# Stepwise substitution of a minibinder against a cupin domain protein

The target is a cupin type-2 domain-containing protein.

Target sequence: MAIEPRLIVTDREADGTSVFVTDKPAAPTTIAAFPGTFYTMWGTDDGGTTVGTEPHEPKTFPFFPGPGGTRVLFLRFAPHSSEPEPTGDPDATAAEGAEKLPGLLDVFEADNPGMHTTDSIDYGVCLEGELHLELDDGKEVKLTPGALVVQQGTRHAWHNKSDKPALMCYVLIGASREG

Starting binder sequence: GNYGGYTPEEFHQSTVVAMHQVKKYLNSDSSDKEKLRKAKKKLRKIIYKVKPDSPELRKEFLKLLNSRN

Computed backbone of the complex, before any changes:
Amino acid sequence: MAIEPRLIVTDREADGTSVFVTDKPAAPTTIAAFPGTFYTMWGTDDGGTTVGTEPHEPKTFPFFPGPGGTRVLFLRFAPHSSEPEPTGDPDATAAEGAEKLPGLLDVFEADNPGMHTTDSIDYGVCLEGELHLELDDGKEVKLTPGALVVQQGTRHAWHNKSDKPALMCYVLIGASREG
Amino acid sequence: GNYGGYTPEEFHQSTVVAMHQVKKYLNSDSSDKEKLRKAKKKLRKIIYKVKPDSPELRKEFLKLLNSRN
Repeated sequence: MAIEPRLIVTDREADGTSVFVTDKPAAPTTIAAFPGTFYTMWGTDDGGTTVGTEPHEPKTFPFFPGPGGTRVLFLRFAPHSSEPEPTGDPDATAAEGAEKLPGLLDVFEADNPGMHTTDSIDYGVCLEGELHLELDDGKEVKLTPGALVVQQGTRHAWHNKSDKPALMCYVLIGASREG
Repeated sequence: GNYGGYTPEEFHQSTVVAMHQVKKYLNSDSSDKEKLRKAKKKLRKIIYKVKPDSPELRKEFLKLLNSRN
């Protein structure tokens, strides 16, 4: 049975009573530039966050956080074997990606498809299917459900070499880069 | 097809990302000519590596390479 991403958010009433303020399916986003489905679910502003009497608005864009900010998302990777032949205009495809998922295309290497580096600590958990993580020099590891990856701002790419969708949950924590 | 060793999907992604990066720097408030030069260098590398079959796409890339110096 496929996992359906769901967002539940809590808050407090004026008297301090805890409540649920959101309980909904996560909204899917697709772009022609990427074979899969994004569920951008929550995030916090750069510089750190507080909890108190005022609700926070979710910060989901730009896609990658600056130092001290966070993002949390699900990403369902389509199998490589199910990718359609590319038929779209590259200019329109880039514009769609910039509109729907601002910041995402900024980080990819044009001359090494899929490879990207971000100034962040990323926690990634495989929830469904299987996915390969590629690092430099062709080093790879296969992730299966229950695998947790910690990316320490390292150059990488993701590959779904299977014949089934893979589902990942990512928590991105913006960092300052030294060196 | 053969796109300089890329699959068609890889060539498409490379083209999309290259287009995005050059347009980002052309549209920025920044006068940082070094960032624009680096982005144009990446786009030129893609053109040479994959030898696109589309004259229209090649023309669009050359237009971007020649804008703003």

All structures and outcomes here are computed rather than measured, with the effect of each substitution judged from a prediction of the interface.

1. The starting binder, our first template, receives E9N/K23L/I46T/L57Q. Binder E9 lies against target P86 near the like-charged E83, K23 forms a salt bridge with target D91, I46 touches target A110, and L57 grazes target P90. The variant is predicted to bind worse and is dropped. Its placement is uncertain, though losing the salt bridge and two hydrophobic side chains could contribute.

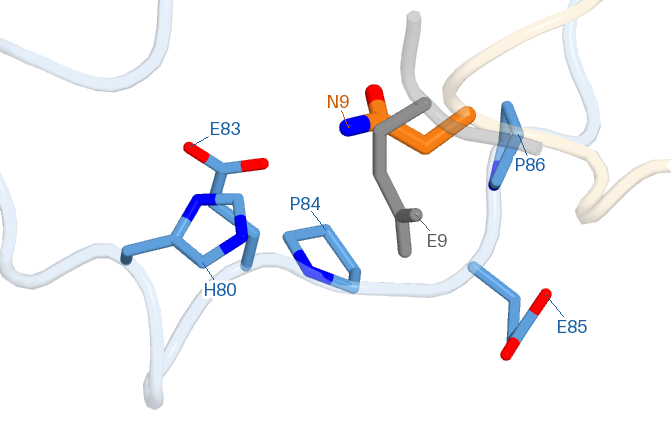
E9N overlaid on the template's pose near target E83 and P86, with the old side chain gray, the new one orange and target residues blue. Here and below, any dashes link polar atoms that lie close in one sampled model; the description keeps to bonds found in a majority of the models.

2. In S14A/S28D, the replaced S14 hydrogen-bonds to the backbone of target A110, while S28 has no stable contact. The ranking is essentially unchanged, so the template stays. Binder A14 only brushes the target, but new hydrogen bonds from Q21 to the backbone of target L105 and D106 may compensate.

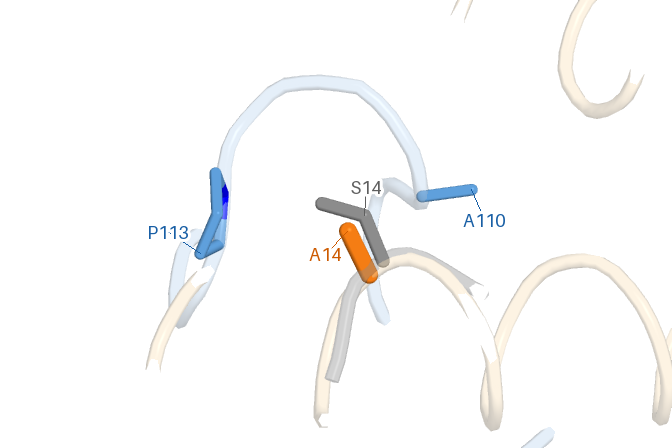
S14A beside target A110 and P113.

3. E9Q/Q13M/R37K replaces the glutamate near target E83, a glutamine resting on target P113, and an arginine outside the interface. The calculation strongly favors this variant, which becomes the template. Q9 now packs against target E83, M13 against target F108 and G114, and K49 against target D111. Relief of charge repulsion and added hydrophobic contact are both plausible causes, but they are not separated here.

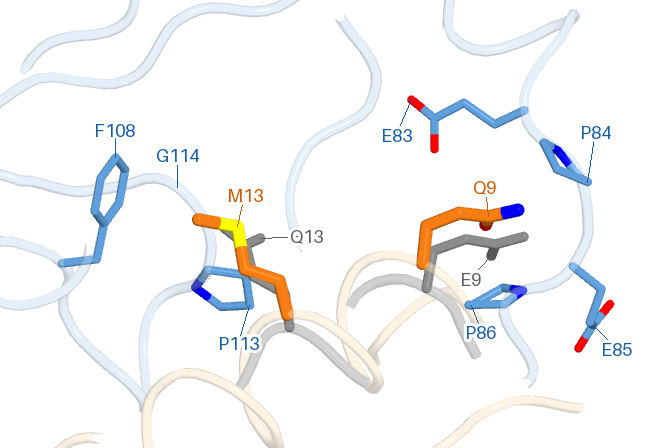
E9Q and Q13M with target E83, P86, F108 and G114.

4. Y6I/S14I/H20Y alters three hydrogen-bonding residues: Y6 bonds to the backbone of target D111, S14 to that of target A110, and H20 to target D106 while touching L105. The variant ranks far worse and is discarded. No reliable pose emerges; lost hydrogen bonds or crowding by larger side chains may be responsible.

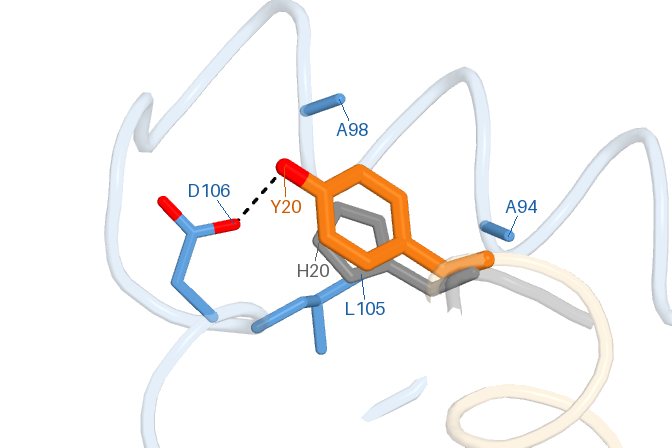
H20Y near target L105 and D106.

5. Next comes Q9A/E10K/R58K. Q9 contacts target E83, E10 contacts target P113, and R58 has no steady partner. Predicted binding is worse, and the template is retained. K10 still reaches target P113, whereas A9 scarcely meets target E83 and P86, suggesting that alanine is too short here, although the neighboring charge reversal may also matter.

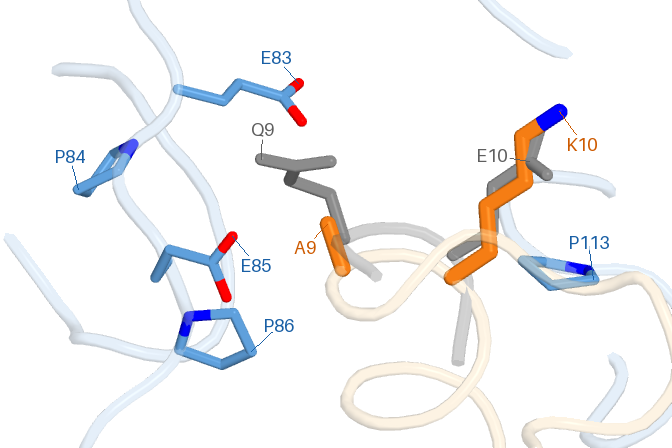
Q9A and E10K with target E83, P86 and P113.

6. Y3F/Y6S/V50E changes the noncontacting Y3, the Y6 that engages target D111 and P113, and V50, which skims target A110 and D111. The set is strongly disfavored by the calculation and is not kept. None of the new residues holds a contact. Serine probably cannot span tyrosine's reach, and E50 may be repelled by target D111.

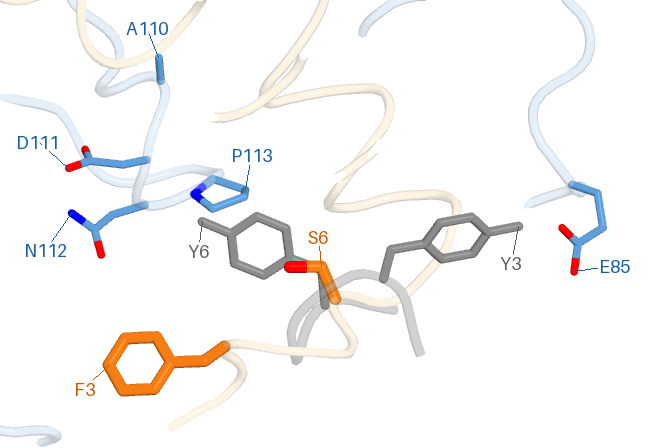
Y6S and Y3F with target E85, D111 and P113.

7. M13W/V16I/H20M falls in the middle of the binder's first helix, where M13 meets target F108 and G114, V16 meets target T93 and A94, and H20 bonds to target D106. These substitutions are expected to hurt greatly, so the template stands. The binder cannot be placed with confidence, perhaps because of extra bulk or the loss of histidine's hydrogen bond.

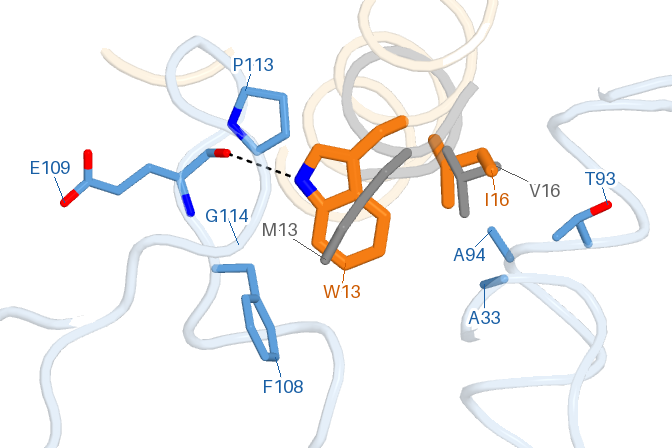
M13W and V16I among target T93, A94, F108 and G114.

8. H20D/V50A replaces the histidine at target L105 and D106 and the valine bordering target A110 and D111. This pair ranks far worse and is set aside. There is no dependable pose to inspect, but aspartate would bring a negative charge toward target D106 and offer little surface to the adjacent leucine.

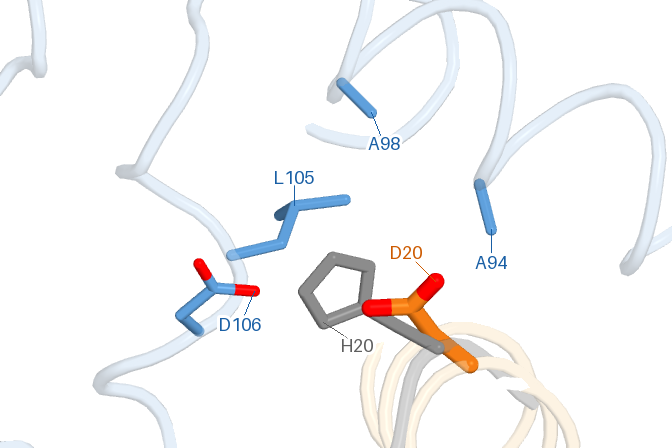
H20D near target L105 and D106.

9. In Q9M/V17A/H20F/I46H, the original Q9 touches target E83, V17 rests on target F108 and A110, H20 bonds to target D106, and I46 grazes target A110 and D111. The variant is predicted to bind far worse and is rejected. Its pose is also unresolved. Every H20 replacement has fared similarly, which implicates the histidine, though it never changes alone.

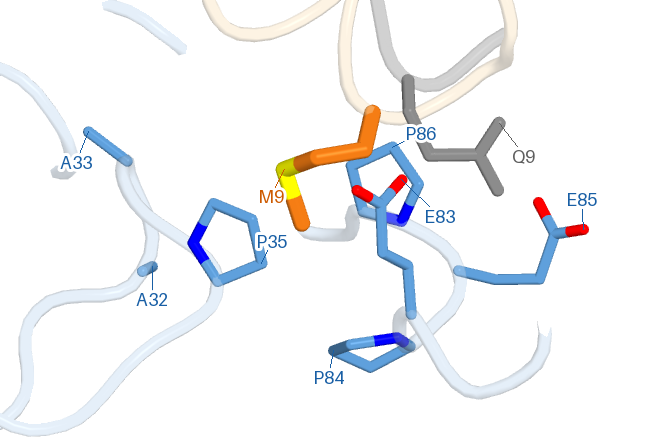
Q9M near target P35, E83 and P86.

10. S28D/A39T changes a loop residue and a residue of the binder's second helix, neither in steady contact with the target. The variant ranks better and becomes the template. Both positions remain outside the interface, while K23 gains packing against target D91 and Y6 loses its hydrogen bond. These contacts do not explain the gain.

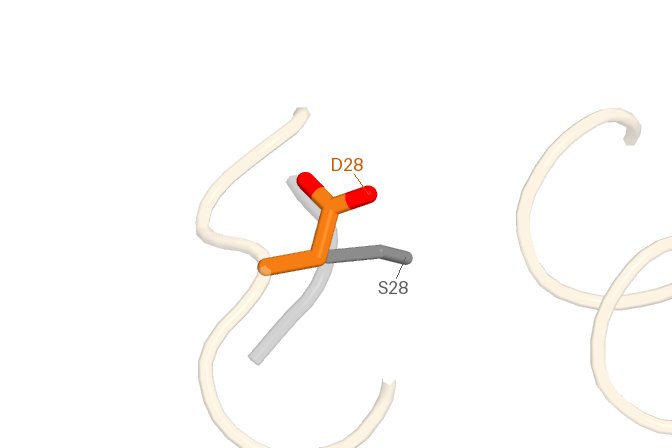
S28D, with no target residue close enough to draw.

11. T7D/Q9A/S14A involves T7, at the fringe of target E83; Q9, now against target P35 and E83; and S14, bonded to target A110. The calculation disfavors the combination, leaving the template unchanged. D7 puts a like charge near target E83, A9 loses target P35, and A14 cannot make serine's bond. Since variant 2 tolerates S14A, the other two substitutions are likelier causes.

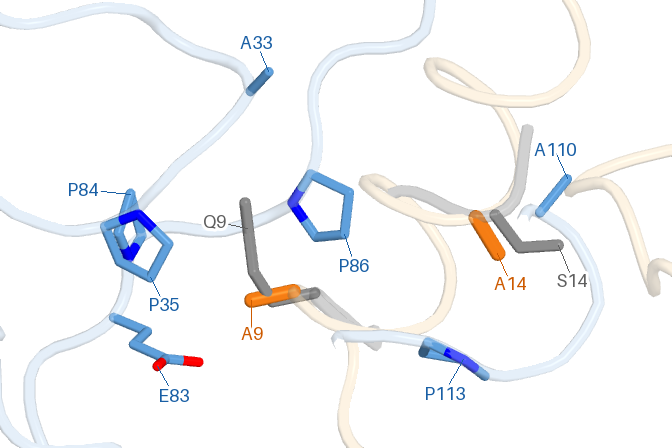
Q9A and S14A with target P35, E83 and A110.

12. With A18L/K33E/K51F/S67T, the outgoing A18 and K51 lightly touch target A110 and D111, respectively, while K33 and S67 lack stable contacts. This variant is predicted to bind better and is the new template. Among the new residues only L18 packs against the target, at A110, so it may fill space that alanine leaves open. Target D111 also gains a salt bridge from binder K49 and regains the hydrogen bond from Y6.

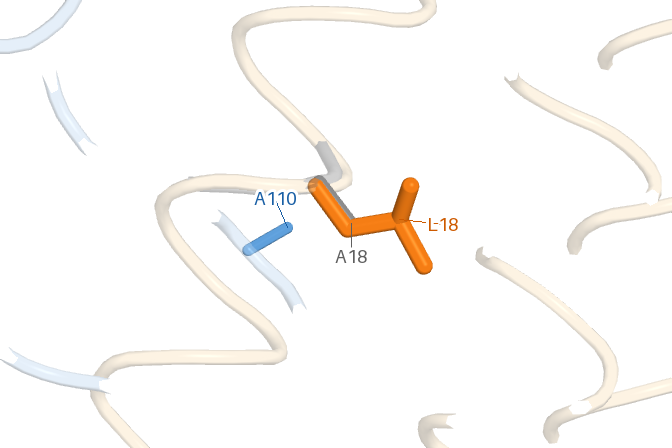
A18L beside target A110.

13. S54A/E60S alters a binder loop and the third helix, at positions with no lasting target contact. The calculation is indifferent, and the template is kept. Neither new side chain engages the target, consistent with the neutral result.

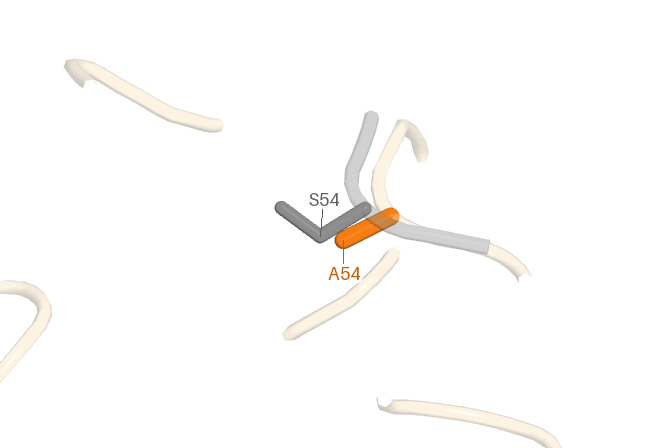
S54A, with no target residue within drawing range.

14. Q9M/E10Q/M19H follows. In the template, Q9 lies against target E83 and P86 and hydrogen-bonds to the backbone of target P84; E10 touches target P113, and M19 spans target D91 and A94. The variant ranks worse and is dropped. Q10 keeps its contact, but M9 packs without the hydrogen bond and H19 loses target A94. Either loss could contribute.

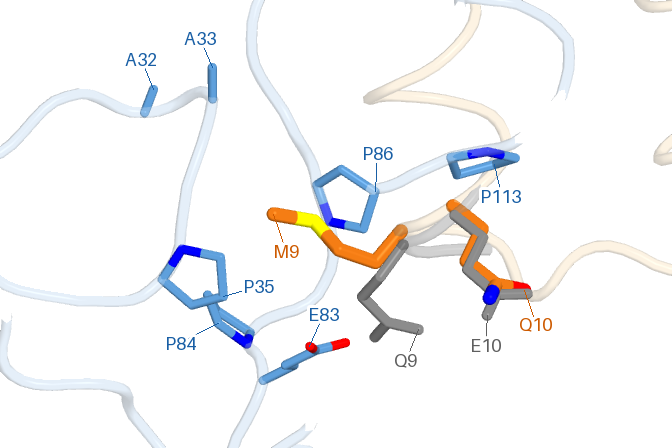
Q9M and E10Q with target E83, P84, P86 and P113.

15. In M13Q/S14A/M19K/N27D, M13 starts among target F34, F108, P113 and G114, S14 bonds to target A110, M19 touches target D91 and A94, and N27 has no steady partner. Predicted binding is about the same, so the template remains. Q13 and A14 make only glancing contact, K19 takes over the salt bridge to target D91 from K23, and Q21 adds backbone hydrogen bonds. Either these gains compensate, or M13 matters less than its contacts suggest.

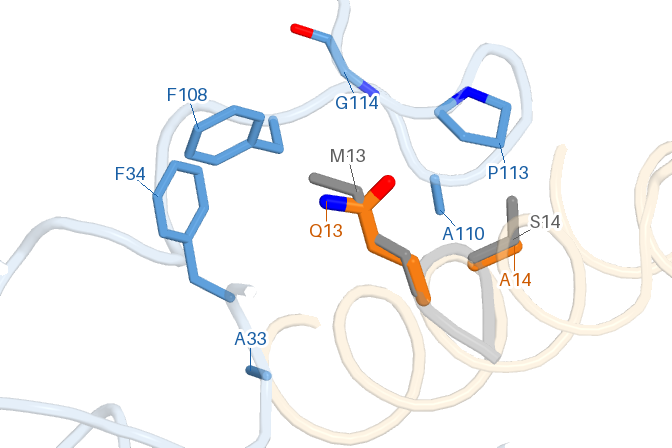
M13Q and S14A with target F34, F108, A110 and P113.

16. Y6W/H12M/L18M/V50R replaces Y6 at target D111 and P113, H12 at target P86 and G88, L18 at target A110, and V50 at target D111. Together they are expected to hurt and are not adopted. All four positions still make contact, and R50 adds a hydrogen bond to the backbone of target A110. However, the Y6 hydrogen bond, the contact with target G88 and some packing by binder M13 and K49 disappear, which may outweigh it.

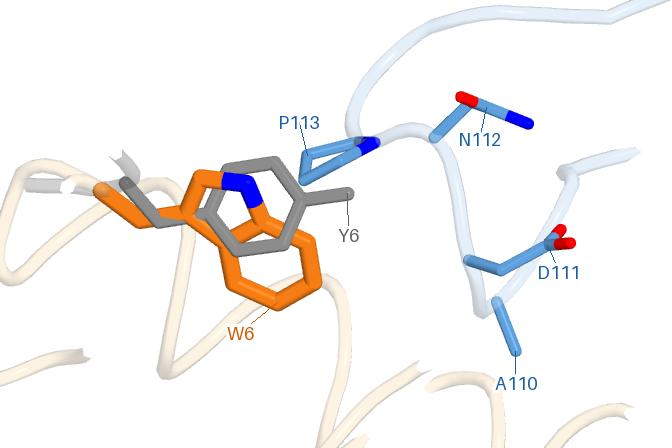
Y6W beside target D111 and P113.

17. For E10W/H12M/Q21T/K24H, the template has E10 on target P113, H12 on target P86 and G88, Q21 bonded to the backbone of target F108, and K24 paired with target D106. The calculation strongly disfavors the variant, and it is discarded. W10 reaches additional target residues, H80 and H159, but T21 and H24 lose contact. The shorter side chains probably forfeit polar interactions that the added packing cannot replace.

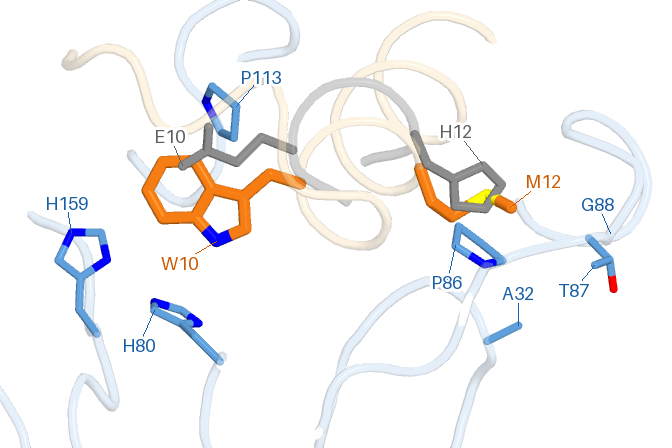
H12M and E10W with target H80, P86, P113 and H159.

18. Y6F/L18R/K24A/I46V changes Y6 and I46, both at target D111, along with L18 at target A110 and K24 at target D106. The variant ranks far worse and is not kept. R18 gains a salt bridge to target D111, but A24 and V46 lose contact, and F6 retains only target P113. The missing tyrosine hydroxyl and lysine charge are plausible causes, in line with variants 16 and 17.

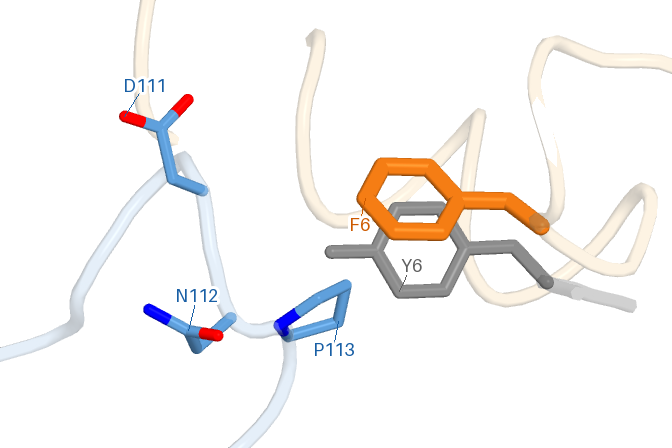
Y6F beside target D111, N112 and P113.

The best design overall is variant 12, which carries E9Q/Q13M/A18L/S28D/K33E/R37K/A39T/K51F/S67T. It is predicted to bind far better than the starting binder, with a confidently modelled interface.

Final binder sequence: GNYGGYTPQEFHMSTVVLMHQVKKYLNDDSSDEEKLKKTKKKLRKIIYKVFPDSPELRKEFLKLLNTRN

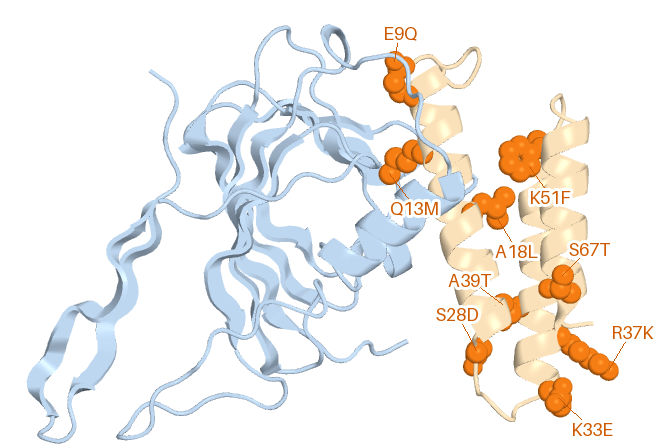
The final complex, with the target pale blue, the binder pale orange and side chains that differ from the start as orange spheres.

The predictions favor a binder whose first helix lays nonpolar side chains on the target and surrounds them with polar partners. Binder V16 covers target P90, T93 and A94, with M19 alongside. M13 and V17 meet target F108, and V17 and L18 meet target A110. Positions 13, 14 and 19 show some latitude, at least in combination.

Because the site is acidic, the favored design pairs binder K23, K24 and K49 with target D91, D106 and D111, respectively. It also keeps H20 bonded to target D106 and uses Y6, Q9 and Q21 to hydrogen-bond to the backbone of target D111, P84 and F108.

The calculations disfavor variants that place acidic residues near target E83, D106 or D111, replace binder H20 or Y6, exchange Q9 for alanine or methionine, or shorten Q21 and K24. Since every variant combines substitutions, these preferences are inferences, but they suggest adding packing where it leaves those polar interactions intact.